# Fitting a nanobody to a YhcG N-terminal domain

How does a binder cover exposed aromatic rings while accommodating the polar and charged groups around them? That is the problem posed by this largely helical site on a YhcG N-terminal domain-containing protein from Bacteroidota. Every judgment of binding here, like every structure, comes from computation rather than experiment.

Target sequence: MEINNQNLFNKVIELLVKARQKVSQTINNTMATAYFEIGKMIVEEEQQGKERAEYGKQILNELSEKLVSEFGKGFSKRNLEQMRQFYLTYSIAQTVSAQLSKGQKLSDEFKNIHIF

Starting nanobody (VHH): EVQLVESGGGVVQPGGSLRLSCAASGFTSGINIDYWYRQAAGIERELIASINFRGTTNYVDSVKGRFTISRDNSENTMYLQMNSLRAEDTGLYYCARLVFSFGYGDDLPITPVDYWGQGTLVTVSS

Predicted structure:
Amino acid sequence: MEINNQNLFNKVIELLVKARQKVSQTINNTMATAYFEIGKMIVEEEQQGKERAEYGKQILNELSEKLVSEFGKGFSKRNLEQMRQFYLTYSIAQTVSAQLSKGQKLSDEFKNIHIF
Amino acid sequence: EVQLVESGGGVVQPGGSLRLSCAASGFTSGINIDYWYRQAAGIERELIASINFRGTTNYVDSVKGRFTISRDNSENTMYLQMNSLRAEDTGLYYCARLVFSFGYGDDLPITPVDYWGQGTLVTVSS
């Protein structure tokens, strides 16, 4: 009888907190994955049209206009360029092998990556 | 609070095995690349293995075939299975996470941030 209800309440609260955090993480990861894939599609399209530099610019403008019309402000040309940069930076980070001295941040390896 | 906490280190004989864990908590954003680094006395931290958000793994040559990195996303935990351990594997093992998160508002700036655990000691000796 002295098995207290506070232990039950705390366990249930912990379960619900964990469940809500997992839902939020899943939504965030899904959107970040979509942005990564959009960035990849942009880079691959640019590489296919390499001799047609104006084609790459036109495609990005047209894509932004269509996506803003369908989904809203989150797909401005600037945001598409950021998705492109996200893909490129992540791809470099995935392949970089570095020895790190004391106090050196891993993120510092990527501060000077060219965006083009 | 964002944390990475390693566990599973210990003393093992050459040829033995250990499994390291890296428990992650407080992470709510983005996609990641997860890493294991190690540091022997008097040496800089060296990359051992990595795993990206799609599950693609990389290893340095000295551990290929002996170490396996894996991740359980449902438990927010990364693992390093170390087999056929050698004296040269002795050192302090760190997990690290590089987080690619988006800014807030109308823009989506990509700002990678690295997080590190405190390390777990692995000693391989006769």
């Amino acid at each position: 009888m002295e098995i207290n209800n506070q232990n039950l309440f705390n366990k249930v609260i912990e379960l619900l907190v964990k469940a809500r955090q997992k839902v939020s993480q899943t939504i965030n990861n899904t959107m970040a994955t979509a942005y990564f894939e959009i960035g990849k599609m942009i880079v691959e399209e640019e590489q296919q049209g390499k001799e047609r530099a104006e084609y790459g610019k036109q495609i990005l403008n047209e894509l932004s206009e269509k996506l803003v019309s369908e989904f809203g402000k989150g797909f401005s040309k600037r945001n598409l360029e950021q998705m492109r940069q996200f893909y490129l930076t992540y791809s470099i980070a995935q392949t970089v092998s570095a020895q790190l001295s004391k106090g050196q941040k891993l993120s510092d390896e990527f501060k000077n990556i060219h965006i083009f | 609070e964002v944390q990475l906490v390693e566990s599973g280190g210990g003393v093992v004989q050459p040829g033995g095995s250990l499994r390291l864990s890296c428990a992650a908590s407080g992470f709510t954003s983005g996609i990641n690349i997860d890493y294991w680094y190690r540091q022997a006395a008097g040496i800089e931290r060296e990359l051992i293995a990595s795993i990206n958000f799609r599950g693609t793994t990389n290893y340095v040559d000295s551990v290929k075939g002996r170490f396996t990195i894996s991740r359980d996303n449902s438990e927010n935990t990364m693992y390093l299975q170390m087999n056929s351990l050698r004296a040269e594997d002795t050192g302090l093992y760190y997990c690290a996470r590089l987080v690619f998160s988006f800014g807030y508002g109308d823009d989506l700036p990509i700002t990678p941030v690295d997080y590190w655990g405190q390390g777990t000691l692995v000693t391989v000796s006769s």

Numbering is sequential along each chain and follows no antibody scheme. Mutations are always in the binder, and each variant is built on and compared with the running best, initially the starting design.

## 1. What does Y35H+D107F do?

Binder Y35, in CDR1, hydrogen-bonds to the backbone of target A93 and rests against target L106. Binder D107, in CDR3, forms a salt bridge with target R78.

Predicted affinity is lower, and the starting design stays. The variant cannot be placed reliably on the target, so its contacts are unknown. Losing either polar interaction could be responsible.

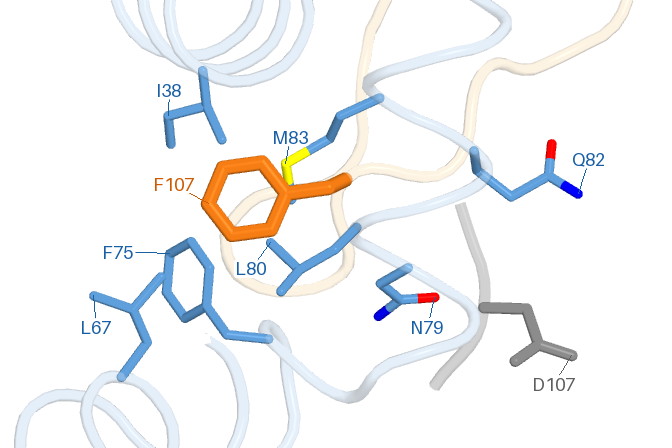
D107F is laid onto the earlier design's pose near target F75, N79, Q82 and M83, with the old side chain gray, the new one orange and target residues blue. Throughout, dashed lines are the polar contacts of just the one model drawn; the description keeps to bonds found in a majority of the models.

## 2. What about Y35L alone?

Leucine replaces the binder tyrosine that reaches target A93 and L106, keeping hydrophobic character without the ring or hydroxyl.

The modelled interface deteriorates, and the mutation is dropped. Again no dependable pose emerges, but the starting arrangement plausibly relies on tyrosine's reach or hydrogen bond.

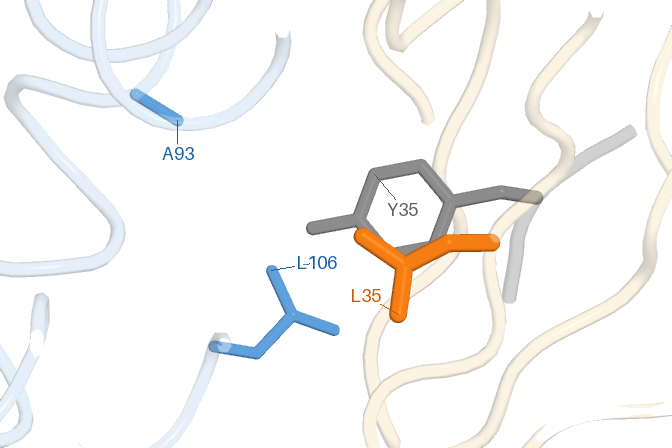
Y35L is shown with target A93 and L106.

## 3. How does I31S fare?

Binder I31, in CDR1, nestles against target A32, F36, F86 and Y90.

With serine, predicted affinity is lower, so isoleucine remains. The pose is too uncertain to read, though a small polar side chain probably covers this aromatic patch poorly.

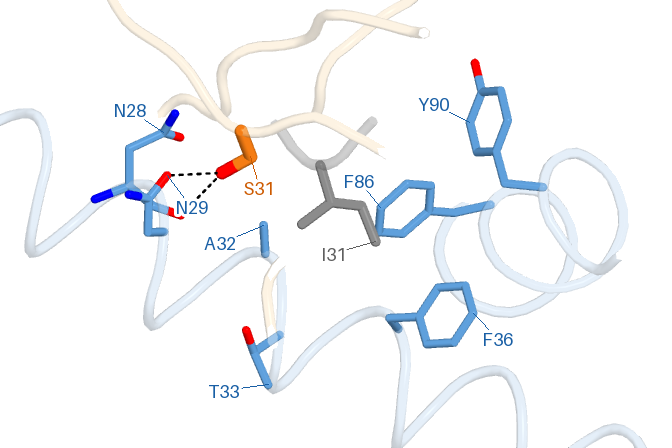
I31S is shown with target residues including A32, F36, F86 and Y90.

## 4. What follows from P109K?

Binder P109 lies in CDR3 and makes no lasting contact with the target.

Predicted affinity is much higher, and this variant becomes the running best. The lysine only grazes target Q82, but the pose shifts. Binder Y35 leaves target L106 for I115 and F116, while binder Y37 trades target L100 for a hydrogen bond to the backbone of target I115. Since proline restricts the backbone, removing it may let the loop and the whole nanobody settle differently.

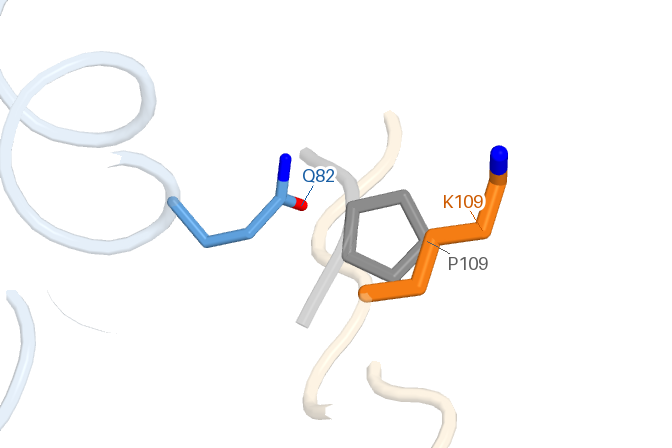
P109K is shown with target Q82.

## 5. What happens with N32Q+N52D?

Binder N32, in CDR1, brushes target Y90. Binder N52, in CDR2, lies against target Q94 and hydrogen-bonds to it.

The modelled interface deteriorates, and neither mutation is kept. Q32 still skims target Y90, while D52 keeps the bond to Q94 and also meets Y90. Elsewhere, binder I110 loses its packing against target Q82. Partly burying a new charge may be costly, but the longer glutamine could also contribute.

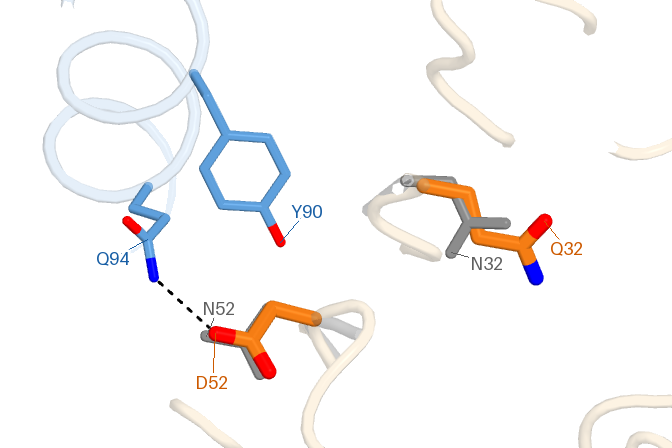
N52D and N32Q are shown with target Y90 and Q94.

## 6. How does R54E+Y104F compare?

Binder R54, in CDR2, forms a salt bridge with target E37 but sits near the like charge of target K40. Binder Y104, in CDR3, has only glancing contact with target Y35.

The modelled interface improves, and both mutations join the running best. F104 lies against target N28 and Y35, whereas E54 scarcely reaches target Y90. Binder N52 gains a hydrogen bond to Y90, and binder D107 loses its salt bridge with target R78. Shedding the hydroxyl may let the ring at 104 sit more snugly, although this pair cannot separate the two effects.

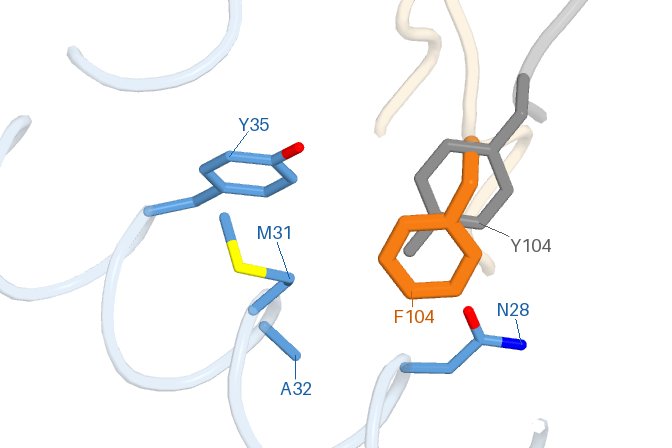
Y104F is shown with target N28, M31, A32 and Y35.

## 7. What is the effect of V99G+G103Q?

Neither V99 nor G103, both in the binder's CDR3, touches the target consistently.

Predicted affinity is higher, so both mutations are carried forward. The new residues also lack steady contacts, but binder F27 now meets target N28, and binder F104 reaches target M31. Direct contacts do not explain the gain; moving a flexible glycine along the loop may help position its neighbours.

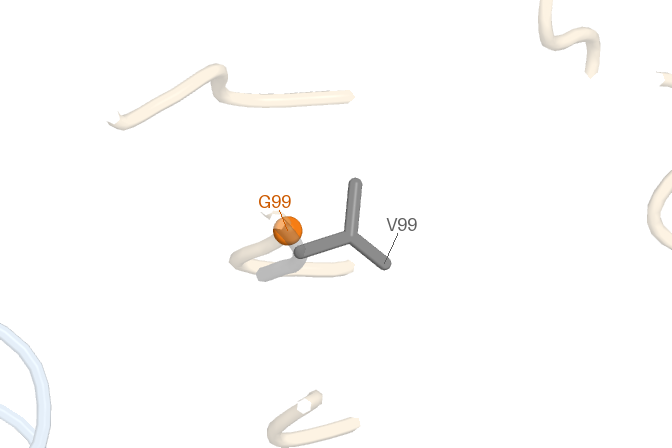
V99G is shown with no target residue close enough to be drawn.

## 8. What comes of I31W+L108E?

Binder I31 rests on target F36, F86 and Y90. Binder L108, in CDR3, fits among target Y35, N79, Q82 and M83, with backbone hydrogen bonds to R78 and N79.

The pair is set aside because predicted affinity is lower. W31 adds contacts with target A32 and T33, including a hydrogen bond to the latter, but binder F53 loses target F36. E108 remains against target Y35, N79 and M83. Burying its carboxylate, crowding by tryptophan, or both may outweigh the added contacts.

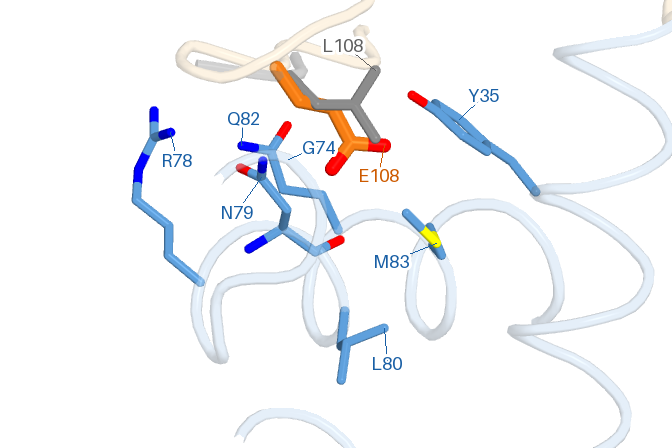
L108E is shown with target residues including Y35, R78, N79, Q82 and M83.

## 9. What does F100I+I110M change?

In CDR3, binder F100 covers target F86, T89 and Y90. Binder I110 touches target Y35, Q82 and F86, and its backbone hydrogen-bonds to Q82.

The modelled interface deteriorates sharply, leaving the running best in place. I100 no longer reaches target T89, and M110 adds target M83 but loses the bond to Q82. The pose shifts, and binder L108 loses its backbone bond to target R78. Both replacements are hydrophobic, which suggests that shape matters at one or both positions.

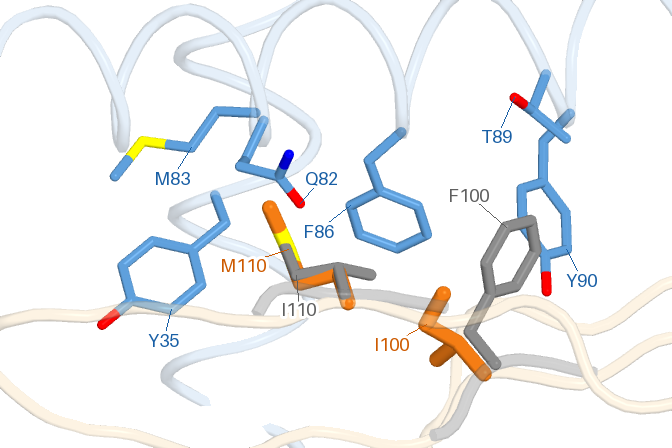
I110M and F100I are shown with target Y35, Q82, M83, F86, T89 and Y90.

## 10. Where does E54R+V113T lead?

Binder E54 and the CDR3 residue V113 have no persistent target contacts in the running best. The first mutation restores the starting arginine.

Predicted affinity is about the same, and the pair is not adopted. R54 again lies near the positive charge of target K40, and T113 makes no steady contact. This hints that Y104F mattered more in variant 6, though V113T prevents a clean comparison.

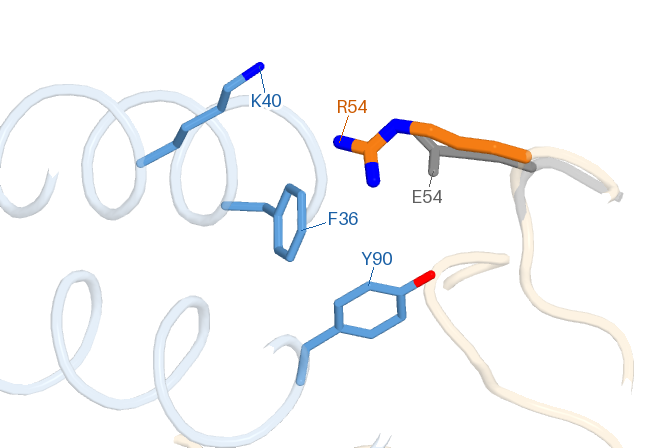
E54R is shown with target F36, K40 and Y90.

## 11. How does the interface respond to F102D?

Binder F102, in CDR3, sets its ring against target A32 and F86.

The modelled interface deteriorates, so phenylalanine stays. D102 finds no stable partner, and binder F100 loses contact with target T89. A short, charged side chain probably prefers water to this nonpolar surface.

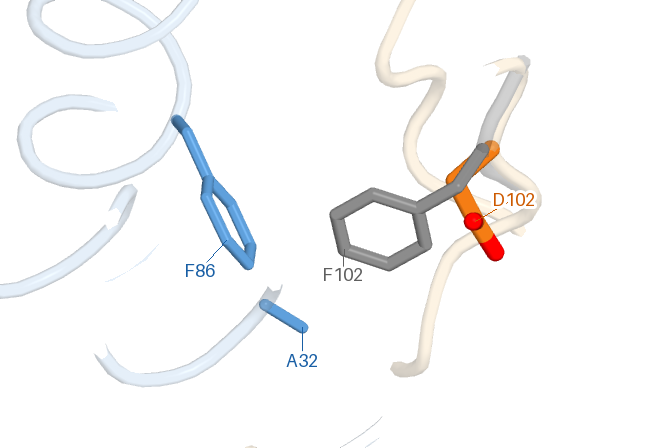
F102D is shown with target A32 and F86.

## 12. What about S29G+F102W?

Binder S29, in CDR1, lightly touches target N29 and A32, while binder F102 covers target A32 and F86.

The modelled interface is about as good as before, and the running best stands. G29 makes a backbone hydrogen bond to target N29. W102 keeps both of phenylalanine's partners and adds target Y35, but binder F100 and F104 lose target Y90 and M31, respectively. Gains and losses may cancel, and a larger aromatic ring appears tolerable in this pairing.

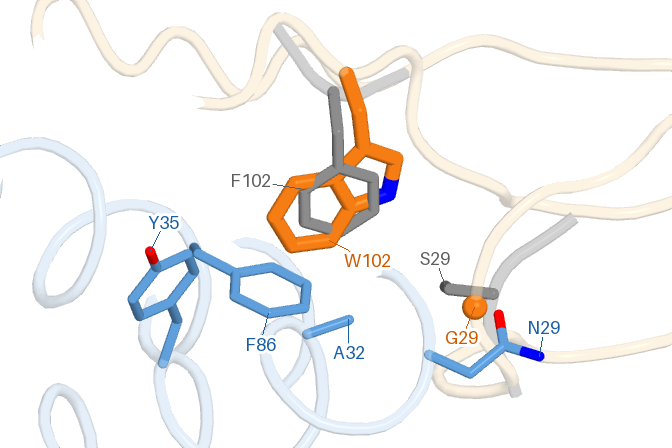
F102W and S29G are shown with target N29, A32, Y35 and F86.

## 13. How does Y35L+F53L fare?

Binder Y35 now hydrogen-bonds to target S97 and leans on target I115 and F116. Binder F53, in CDR2, contacts target F36 and Y90.

Predicted affinity is essentially unchanged, and neither mutation is retained. L35 keeps only target F116, while L53 keeps both aromatic partners and adds a backbone hydrogen bond to Y90. Y35L lowers predicted affinity in variant 2, so either the intervening changes make tyrosine less important or F53L compensates.

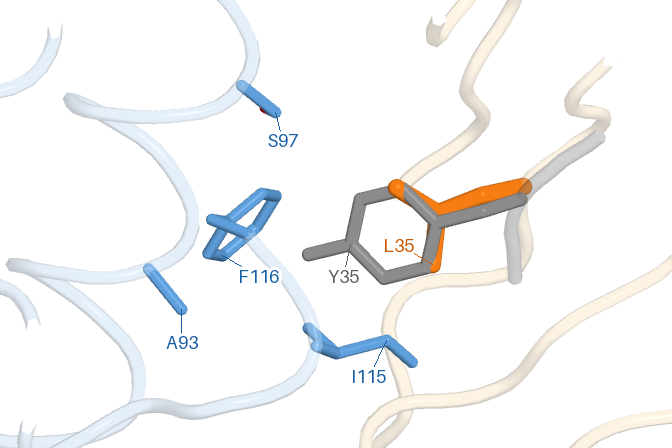
Y35L is shown with target A93, S97, I115 and F116.

## 14. What does K109E do?

This mutation reverses the charge of binder K109, which just reaches target Q82.

Predicted affinity holds roughly level, and lysine stays. E109 forms a salt bridge with target R78, perhaps offset by the cost of shedding water. Since opposite charges do similarly well, the gain in variant 4 probably comes from removing proline.

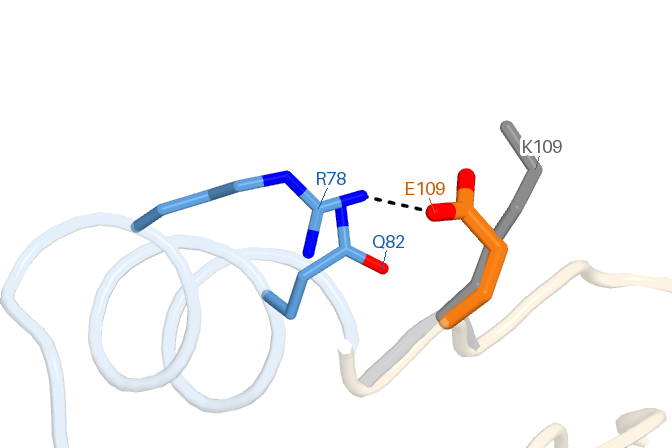
K109E is shown with target R78 and Q82.

## 15. What happens with N52V?

Binder N52 hydrogen-bonds to target Y90 and Q94 and also rests against Q94.

There is little change in predicted affinity, so the running best is kept. V52 still touches Q94 but makes neither bond, while binder E54 and the backbone of binder F53 now hydrogen-bond to Y90. These neighbours may make up for the missing amide.

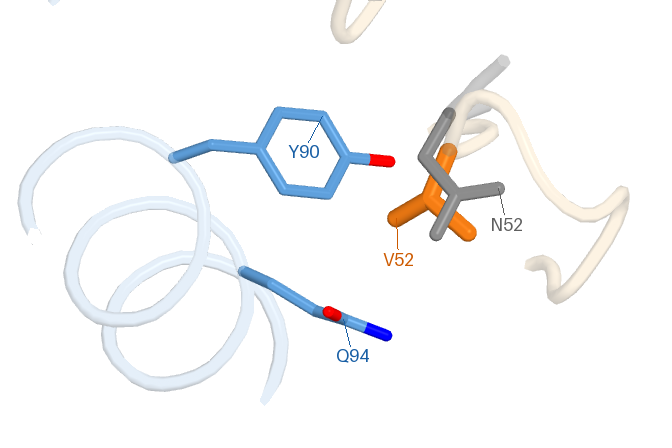
N52V is shown with target Y90 and Q94.

## Which design ranks best overall?

Variant 7 does, carrying R54E+V99G+G103Q+Y104F+P109K relative to the start. Its predicted affinity is much higher than that of the starting design, and its interface is modelled with confidence.

Final sequence: EVQLVESGGGVVQPGGSLRLSCAASGFTSGINIDYWYRQAAGIERELIASINFEGTTNYVDSVKGRFTISRDNSENTMYLQMNSLRAEDTGLYYCARLGFSFQFGDDLKITPVDYWGQGTLVTVSS

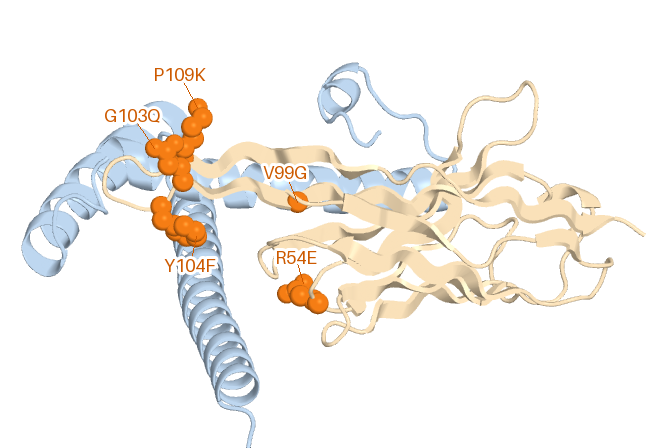
The final complex is shown with the target pale blue, the binder pale orange and side chains that differ from the start as orange spheres.

## What does this target want from a binder?

The predictions favor hydrophobic cover for target F36, F86 and Y90, supplied by binder I31, I33, F53, F100 and F102. Position 102 suits an aromatic ring, and leucine appears acceptable at 53. Binder F104, L108 and I110 cover a neighbouring patch around target Y35, while the CDR3 backbone hydrogen-bonds to target R78, N79 and Q82. Binder Y35, Y37, D114 and W116 engage the target's C-terminal end around I115.

Loop shape seems to matter too: the models favor lysine or glutamate over proline at binder position 109, and G99 together with Q103. Position 52 accepts asparagine or valine, and the sign of the charge at 54 appears to matter little.

The predictions argue against serine at binder position 31, aspartate at 102 and, in the starting pose, leucine at 35. They also disfavor Y35H+D107F, N32Q+N52D, I31W+L108E and especially F100I+I110M, although no member of those pairs can be blamed alone.